Mutational analysis of a minibinder against a TonB family protein

The target is an energy transducer TonB family protein from Cystobacterineae.

Target sequence: MWIPTLVLCVLSATAEVPVTPPVPLEAPPPVLPAHVPPPEIPATVLLRVTIDTAGEVSHVEVRQTAGVHFDRAAMAAAVKWRFQPARRGDVPIEVRVDVPVTFVPPVHGHHLETVEASGHGP

Starting binder sequence: MEEKRYRLISIYRFRDTESFLRFFSSSDSRLRRFFRRVYGGNALRGNEDFIEEFLRSGEPSSILYDPDGRRKLVIERSGDYYYIYLYERED

Folding the sequences together gives this model.
């Protein structure tokens, strides 16, 4: 009795296993201490954030400083952020991502912008 | 040492005591250079003693300076986490 043998000669080009990025679950913005003046122009801290396989932040470092107080506030917030972890296929992986954190100046002296009653100005 | 200004350059966070201790025991520790500067050839034993004293003391934090004061390290426990803050002098 002959058993038909189907020889599947599939040269598998390796289908690249997709990498999905981490997804923020809880990432509140940093808060400057009350004694720290807000910036006069937008100040951006560039952080490198390591997100582990549990989606928790294990390391934060400053890649580009915007000043001592802004750097500290940015790192203090980012180290407590939570994510869905990055994955390769179904497997969680550790990743490092660069995250810009921008502190904006407060809005002062609305006198001129009342002229912008057209809804908004710069 | 007078008033020195330090800026925070990185934060490490560990979810439990075991991962915290394992980090210090690892040959790939990012802080191994710092501890080598502090303890020299006995860096592994020196950092173990520092960590054991911190854990035994029950203090919420502890500070270690490198010999020339260019960097300092602060270890803190807060909630269920351990933190390592690495600072460097501004000047």
């Amino acid at each position: 009795m002959w058993i038909p043998t189907l020889v599947l000669c599939v040269l598998s080009a390796t289908a690249e296993v997709p990498v999905t990025p981490p997804v923020p679950l809880e990432a509140p913005p940093p808060v400057l201490p009350a004694h720290v003046p807000p910036p006069e122009i937008p100040a951006t801290v560039l952080l490198r954030v390591t997100i582990d396989t549990a989606g928790e932040v294990s390391h934060v470092e400053v890649r580009q400083t915007a000043g001592v107080h802004f750097d500290r506030a940015a790192m203090a917030a980012a180290v407590k952020w939570r994510f869905q972890p990055a994955r390769r296929g179904d497997v969680p992986i550790e990743v490092r991502v660069d995250v810009p954190v921008t502190f904006v100046p407060p809005v002062h002296g609305h006198h001129l912008e009342t002229v912008e009653a057209s809804g908004h100005g710069p | 040492m007078e008033e020195k200004r330090y800026r925070l350059i990185s934060i490490y966070r560990f979810r439990d005591t075991e991962s915290f201790l394992r980090f210090f025991s690892s040959s790939d520790s990012r802080l191994r250079r710092f501890f080598r500067r502090v303890y020299g050839g006995n860096a592994l034993r020196g950092n173990e003693d520092f960590i054991e004293e911190f854990l035994r003391s029950g203090e919420p934090s502890s500070i270690l300076y490198d010999p020339d004061g260019r960097r300092k390290l602060v270890i803190e426990r807060s909630g269920d986490y351990y933190y390592i803050y690495l600072y460097e002098r501004e000047d």

All structures and effects on binding described here are computational predictions, not measurements.

1. The Arg13→Phe, Tyr81→Arg mutant is predicted to bind far more weakly than the starting design, which remains the reference, the best design so far. In the binder's first strand, Arg13 forms a salt bridge with target Glu56 and hydrogen bonds to the target backbone at Val57 and Val79; Tyr81, in the fourth strand, also bonds to Glu56. Phenylalanine cannot supply these polar side-chain interactions, a plausible cause, although the mutant cannot be placed reliably on the target.

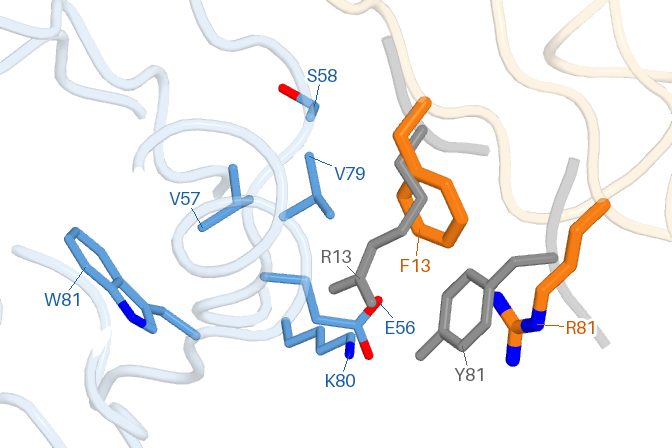
Arg13→Phe and Tyr81→Arg, with old side chains in gray, new ones in orange, and target residues including Glu56, Val57 and Val79 in blue. Here and below, any dashes link polar atoms that lie close in one sampled model; the text goes by what most predictions agree on, which may be fewer bonds.

2. Ile11→Val with Arg13→His gives what is probably a far worse binder. In the first strand, Val11 preserves the backbone pairing with target Val60 and the packing against Met75 and Val79. His13 loses Glu56 and Val79, as do binder Tyr81 and Tyr83 respectively, so the shorter reach of histidine is the likelier cause.

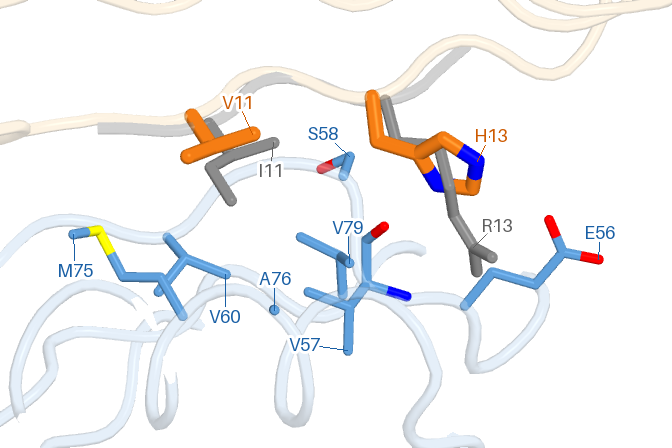
Ile11→Val and Arg13→His with target Glu56, Val60, Met75 and Val79.

3. Bearing Ser10→Lys, Tyr81→Phe and Tyr83→Arg, the binder is expected to bind much less strongly. In the reference, first-strand Ser10 lies against target Glu61, Tyr81 bonds to target Glu56, and fourth-strand Tyr83 covers target Val79. No dependable model of the mutant complex emerges, leaving the cause unresolved.

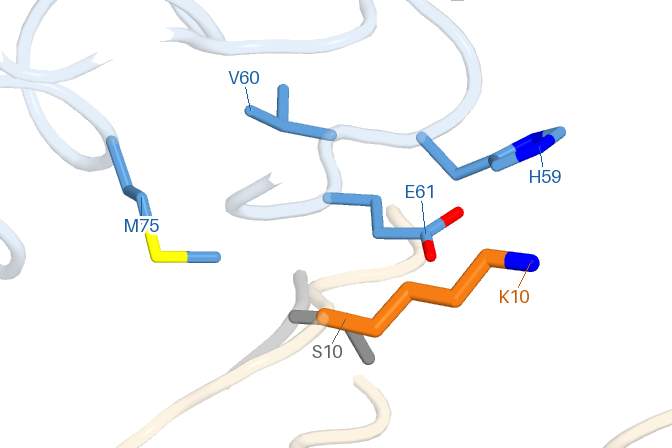
Ser10→Lys with target His59, Val60 and Glu61.

4. Predicted affinity after Phe23→Leu and Arg71→Tyr stands above that of the reference, and both mutations are carried forward. Leu23, in the first helix, grazes target Ser58, while position 71, in the third strand, has no stable contact before or after. Binder Arg13 and Arg15 actually lose salt bridges to target Glu56 and Asp52 respectively, so the contacts do not explain the gain.

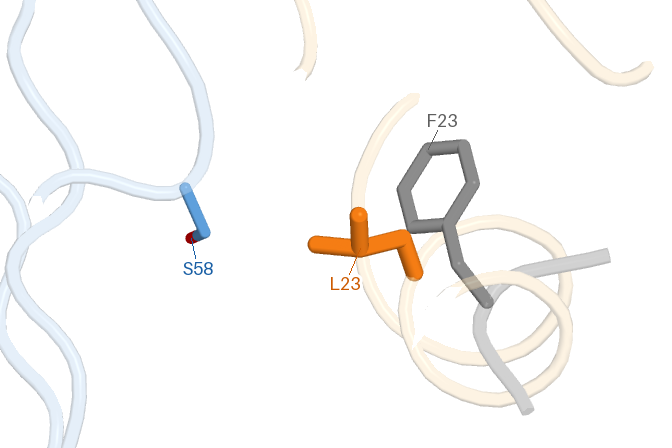
Phe23→Leu with target Ser58, the old binder superimposed on the new pose.

5. For the Ser27→Pro, Ser62→Asn mutant, computed binding is about on par with the reference, which is retained. Neither loop position 27 nor second-strand position 62 engages the target steadily in either design.

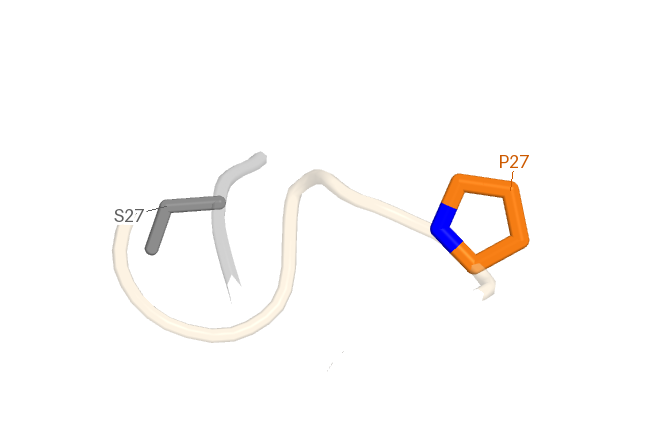
Ser27→Pro, the old binder superimposed on the new pose.

6. Tyr12→Leu with Arg13→Gln yields a predicted worse binder. Leu12 still rests against target His59 but cannot reproduce the tyrosine's hydrogen bond. Gln13 keeps the bonds to the target backbone yet no longer packs against Val79, and binder Ser10 also loses its hydrogen bonds. Either first-strand mutation could be responsible.

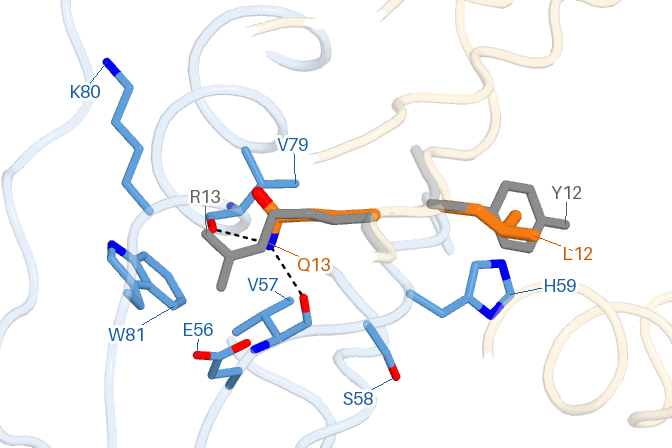
Tyr12→Leu and Arg13→Gln with target Val57, His59 and Val79.

7. With Ser10→Asn, Tyr12→Lys and Leu23→Phe, the binder is modelled to bind far less strongly. Asn10 retains a hydrogen bond to target His59 but drops the one to the Val60 backbone. Lys12 touches His59 without bonding to it, and Phe23 gives up the light contact with target Ser58. As in mutant 6, the missing bond from position 12 may contribute.

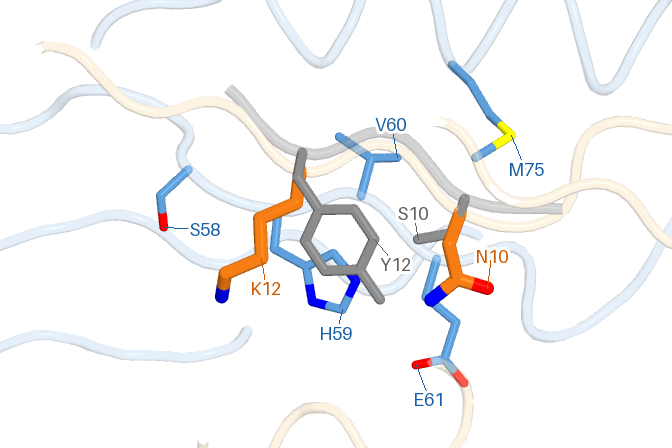
Ser10→Asn and Tyr12→Lys with target His59, Val60 and Glu61.

8. After Asn47→Gly, Glu48→Leu and Glu90→Leu, computed affinity exceeds that of the reference, and this mutant replaces it. Positions 47 and 48, in the third helix, make no lasting target contact. In the terminal loop, Leu90 packs against target Val68, which glutamate only brushed. A nonpolar partner should suit valine, although this contribution is not isolated.

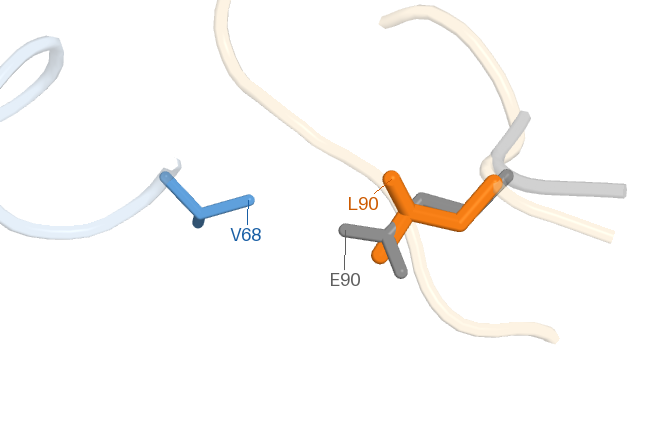
Glu90→Leu with target Val68.

9. The Ser26→Ala, Ser27→Pro, Leu55→Met, Tyr81→Ile mutant shows stronger predicted binding and becomes the reference. Where both loop serines skimmed target Arg96, the Pro27 backbone now hydrogen-bonds to it; Met55, in the third helix, stays off the interface. Ile81 relinquishes target Glu56, while binder Arg13 regains its salt bridge there and packs against Ser58, losing its bonds to Val57 and Val79. Removing the tyrosine may free Glu56 for arginine. Pro27 made no contact in mutant 5, so any benefit from it seems to depend on context.

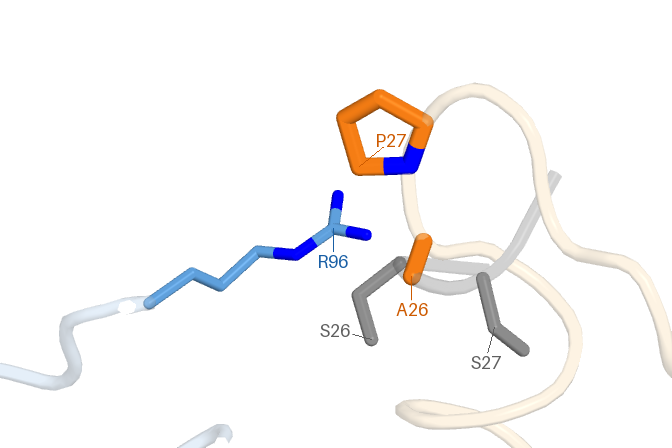
Ser26→Ala and Ser27→Pro with target Arg96, the old binder superimposed on the new pose.

10. Tyr6→Trp, Leu8→Phe and Leu23→Arg together are predicted to make a far worse binder. In the first strand, position 6 remains out of steady contact, and Phe8 meets target Arg72 and Met75 as leucine did. Arg23 adds a salt bridge to target Glu94, but binder Ser10, Arg13 and Arg30 all shed contacts, suggesting that the larger side chains disturb the fit.

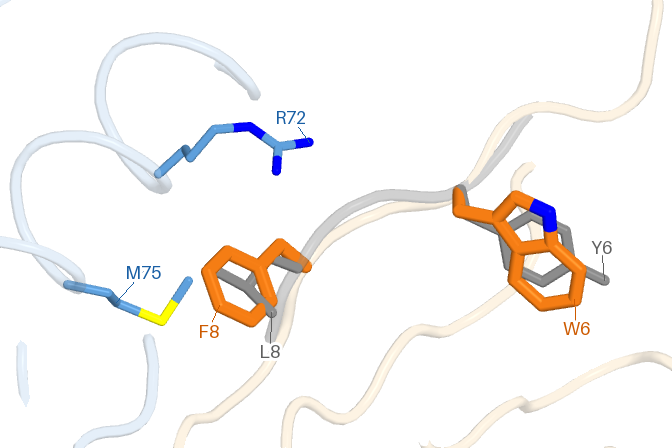
Tyr6→Trp and Leu8→Phe with target Arg72 and Met75.

11. Carrying Leu8→Phe, Tyr83→Arg and Leu90→Phe, the binder is expected to hold the target much more weakly. Phe8 keeps the same partners, and Phe90 lies against target Val68, which Leu90 now only grazes in the reference. However, Arg83 scarcely reaches target Val79, and binder Arg13 stops packing there. Uncovering this valine is a plausible cost.

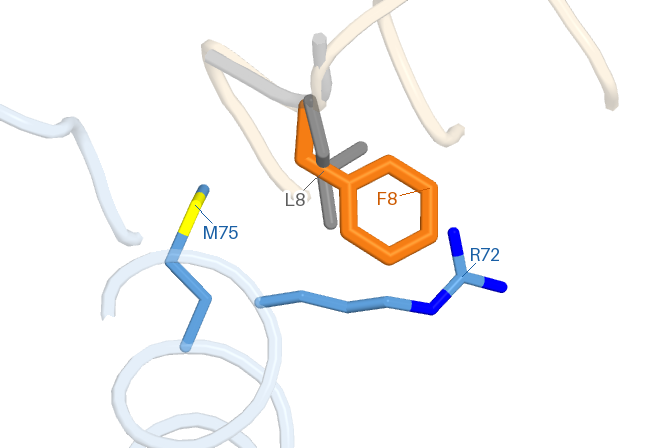
Leu8→Phe with target Arg72 and Met75.

12. Modelled affinity after Tyr12→His and Arg30→Asp stands roughly level with the reference, which is kept. His12 preserves both packing and hydrogen bonding with target His59, unlike leucine or lysine. In the second helix, Asp30 forfeits arginine's salt bridge to target Glu61 and its bond to the Val62 backbone, placing like charges together. Those contacts may be dispensable, unless His12 compensates.

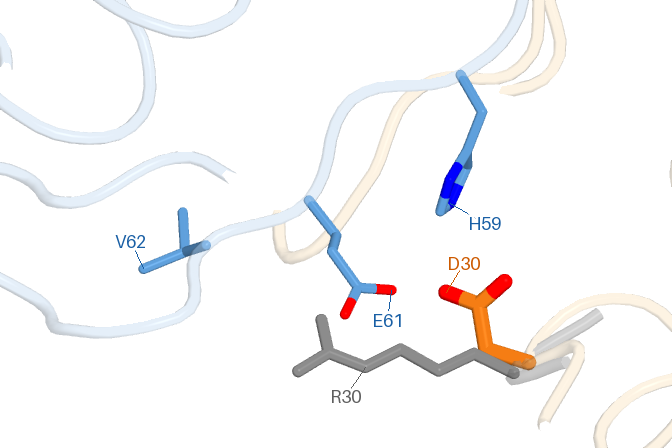
Arg30→Asp with target His59, Glu61 and Val62.

13. For the Ser10→Thr, Leu23→Tyr mutant, predicted binding is far weaker than that of the reference. Tyr23 still sits against target Ser58, but neither Thr10 nor binder Tyr12 now hydrogen-bonds to target His59. Either threonine's added methyl group or the aromatic ring at position 23 could upset the geometry around that histidine.

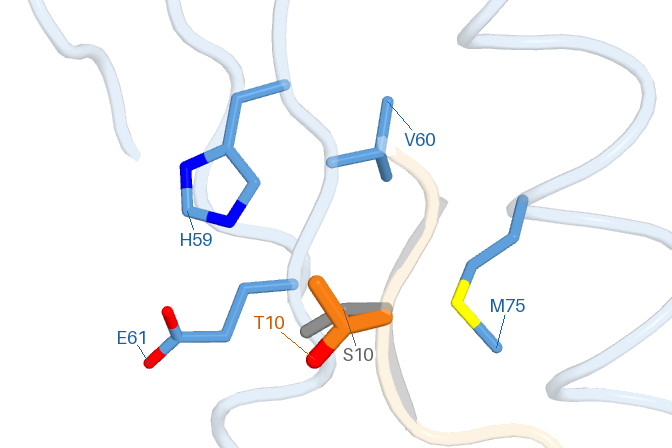
Ser10→Thr with target His59, Val60 and Glu61.

14. Met1→Ser, Leu21→Ile, Ile51→Leu and Ser62→Asn amount to a predicted neutral change and are not adopted. Located at the amino terminus, first helix, third helix and second strand respectively, none of these positions has a persistent target contact before or after.

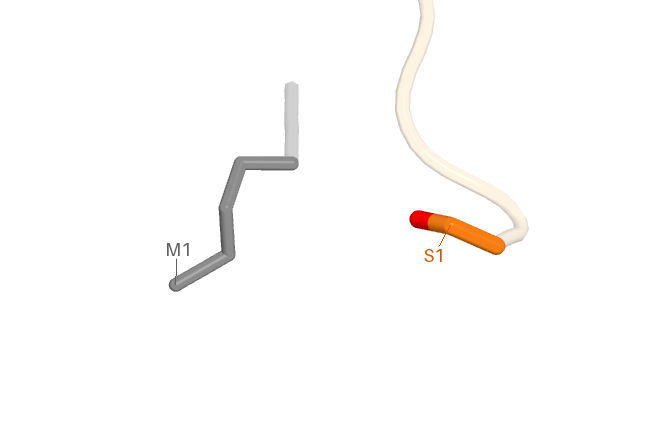
Met1→Ser, the old binder superimposed on the new pose.

15. Bearing Leu8→Phe, Ile11→Thr, Arg13→Leu and Arg15→Lys, the binder is computed to bind far less strongly. The pose changes as the first strand slips by two residues: Thr11 pairs with target Val62 instead of Val60, and Leu13 takes Ile11's place against target Met75 and Val79. The salt bridges from Arg13 and loop residue Arg15 to target Glu56 disappear. Moving the nonpolar side chain along the strand may encourage this shift.

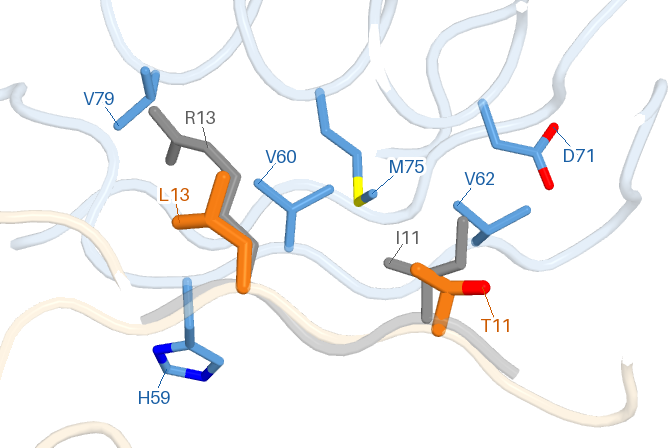
Ile11→Thr and Arg13→Leu with target Val60, Val62, Met75 and Val79, the old binder superimposed on the new pose.

16. After Arg7→His, Ile9→Leu, Arg13→His and Tyr83→Glu, expected affinity falls far below that of the reference. In the first strand, His7 gains packing against target Val68 and a hydrogen bond to Asp71, while Leu9 maintains backbone pairing with target Val62. These apparently cannot offset losing the salt bridge from position 13 to target Glu56 and the ring of Tyr83 over target Val79.

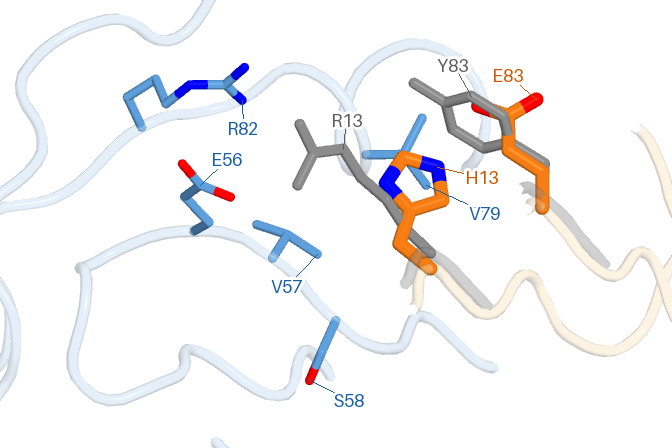
Arg13→His and Tyr83→Glu with target Glu56, Ser58 and Val79.

17. The Arg7→Tyr, Arg13→Glu mutant has much weaker predicted binding than the reference. Tyr7 packs against target Val68 and Glu13 finds a salt bridge with target Arg82, but the new carboxylate also lies near target Glu56. Repulsion there probably contributes, alongside the loss of hydrogen bonds from binder Ile9 and Arg30 to target Val62.

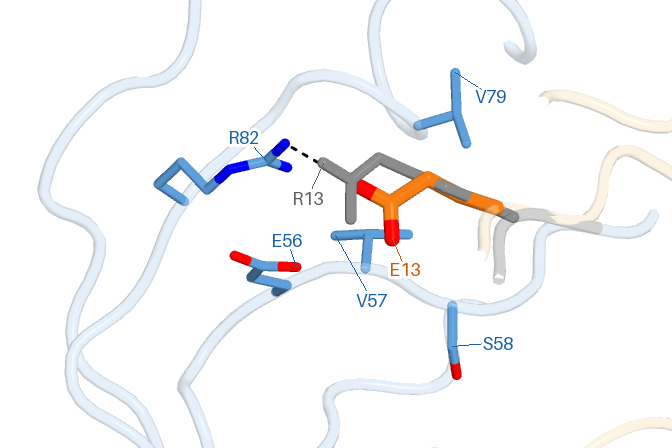
Arg13→Glu with target Glu56, Ser58 and Arg82.

The best design overall is mutant 9, predicted to bind far better than the start, with a confidently modelled interface. It carries Phe23→Leu, Ser26→Ala, Ser27→Pro, Asn47→Gly, Glu48→Leu, Leu55→Met, Arg71→Tyr, Tyr81→Ile and Glu90→Leu.

Final binder sequence: MEEKRYRLISIYRFRDTESFLRLFSAPDSRLRRFFRRVYGGNALRGGLDFIEEFMRSGEPSSILYDPDGRYKLVIERSGDIYYIYLYERLD

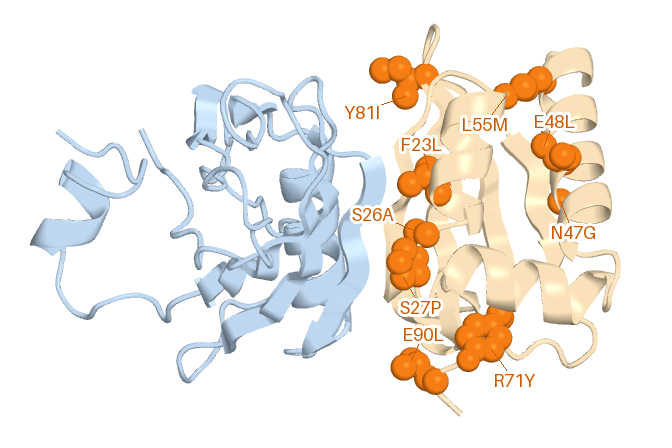
The final complex, with the target in pale blue, the binder in pale orange, and side chains that differ from the start as orange spheres.

The predictions favor a binder strand whose positions 9, 11 and 13 pair through the backbone with target Val62, Val60 and Ser58. Beside this pairing, aliphatic Leu8 and Ile11 and aromatic Tyr83 of the binder cover the target's helical surface at Arg72, Met75 and Val79. Arginine appears to suit position 13 because it combines packing against Val79 with a charge that, alongside binder Arg15, complements target Glu56. Target His59 seems best served by a small serine at position 10 and a hydrogen-bonding ring, tyrosine or histidine, at 12.

The predicted gains all leave this strand unchanged and come from grouped mutations elsewhere, including Leu23 near target Ser58 and Pro27 near target Arg96. Although no mutation is tested alone, the predictions consistently disfavor designs that replace Arg13, enlarge Ser10 or Leu23, put phenylalanine at position 8, or place a charge at position 83.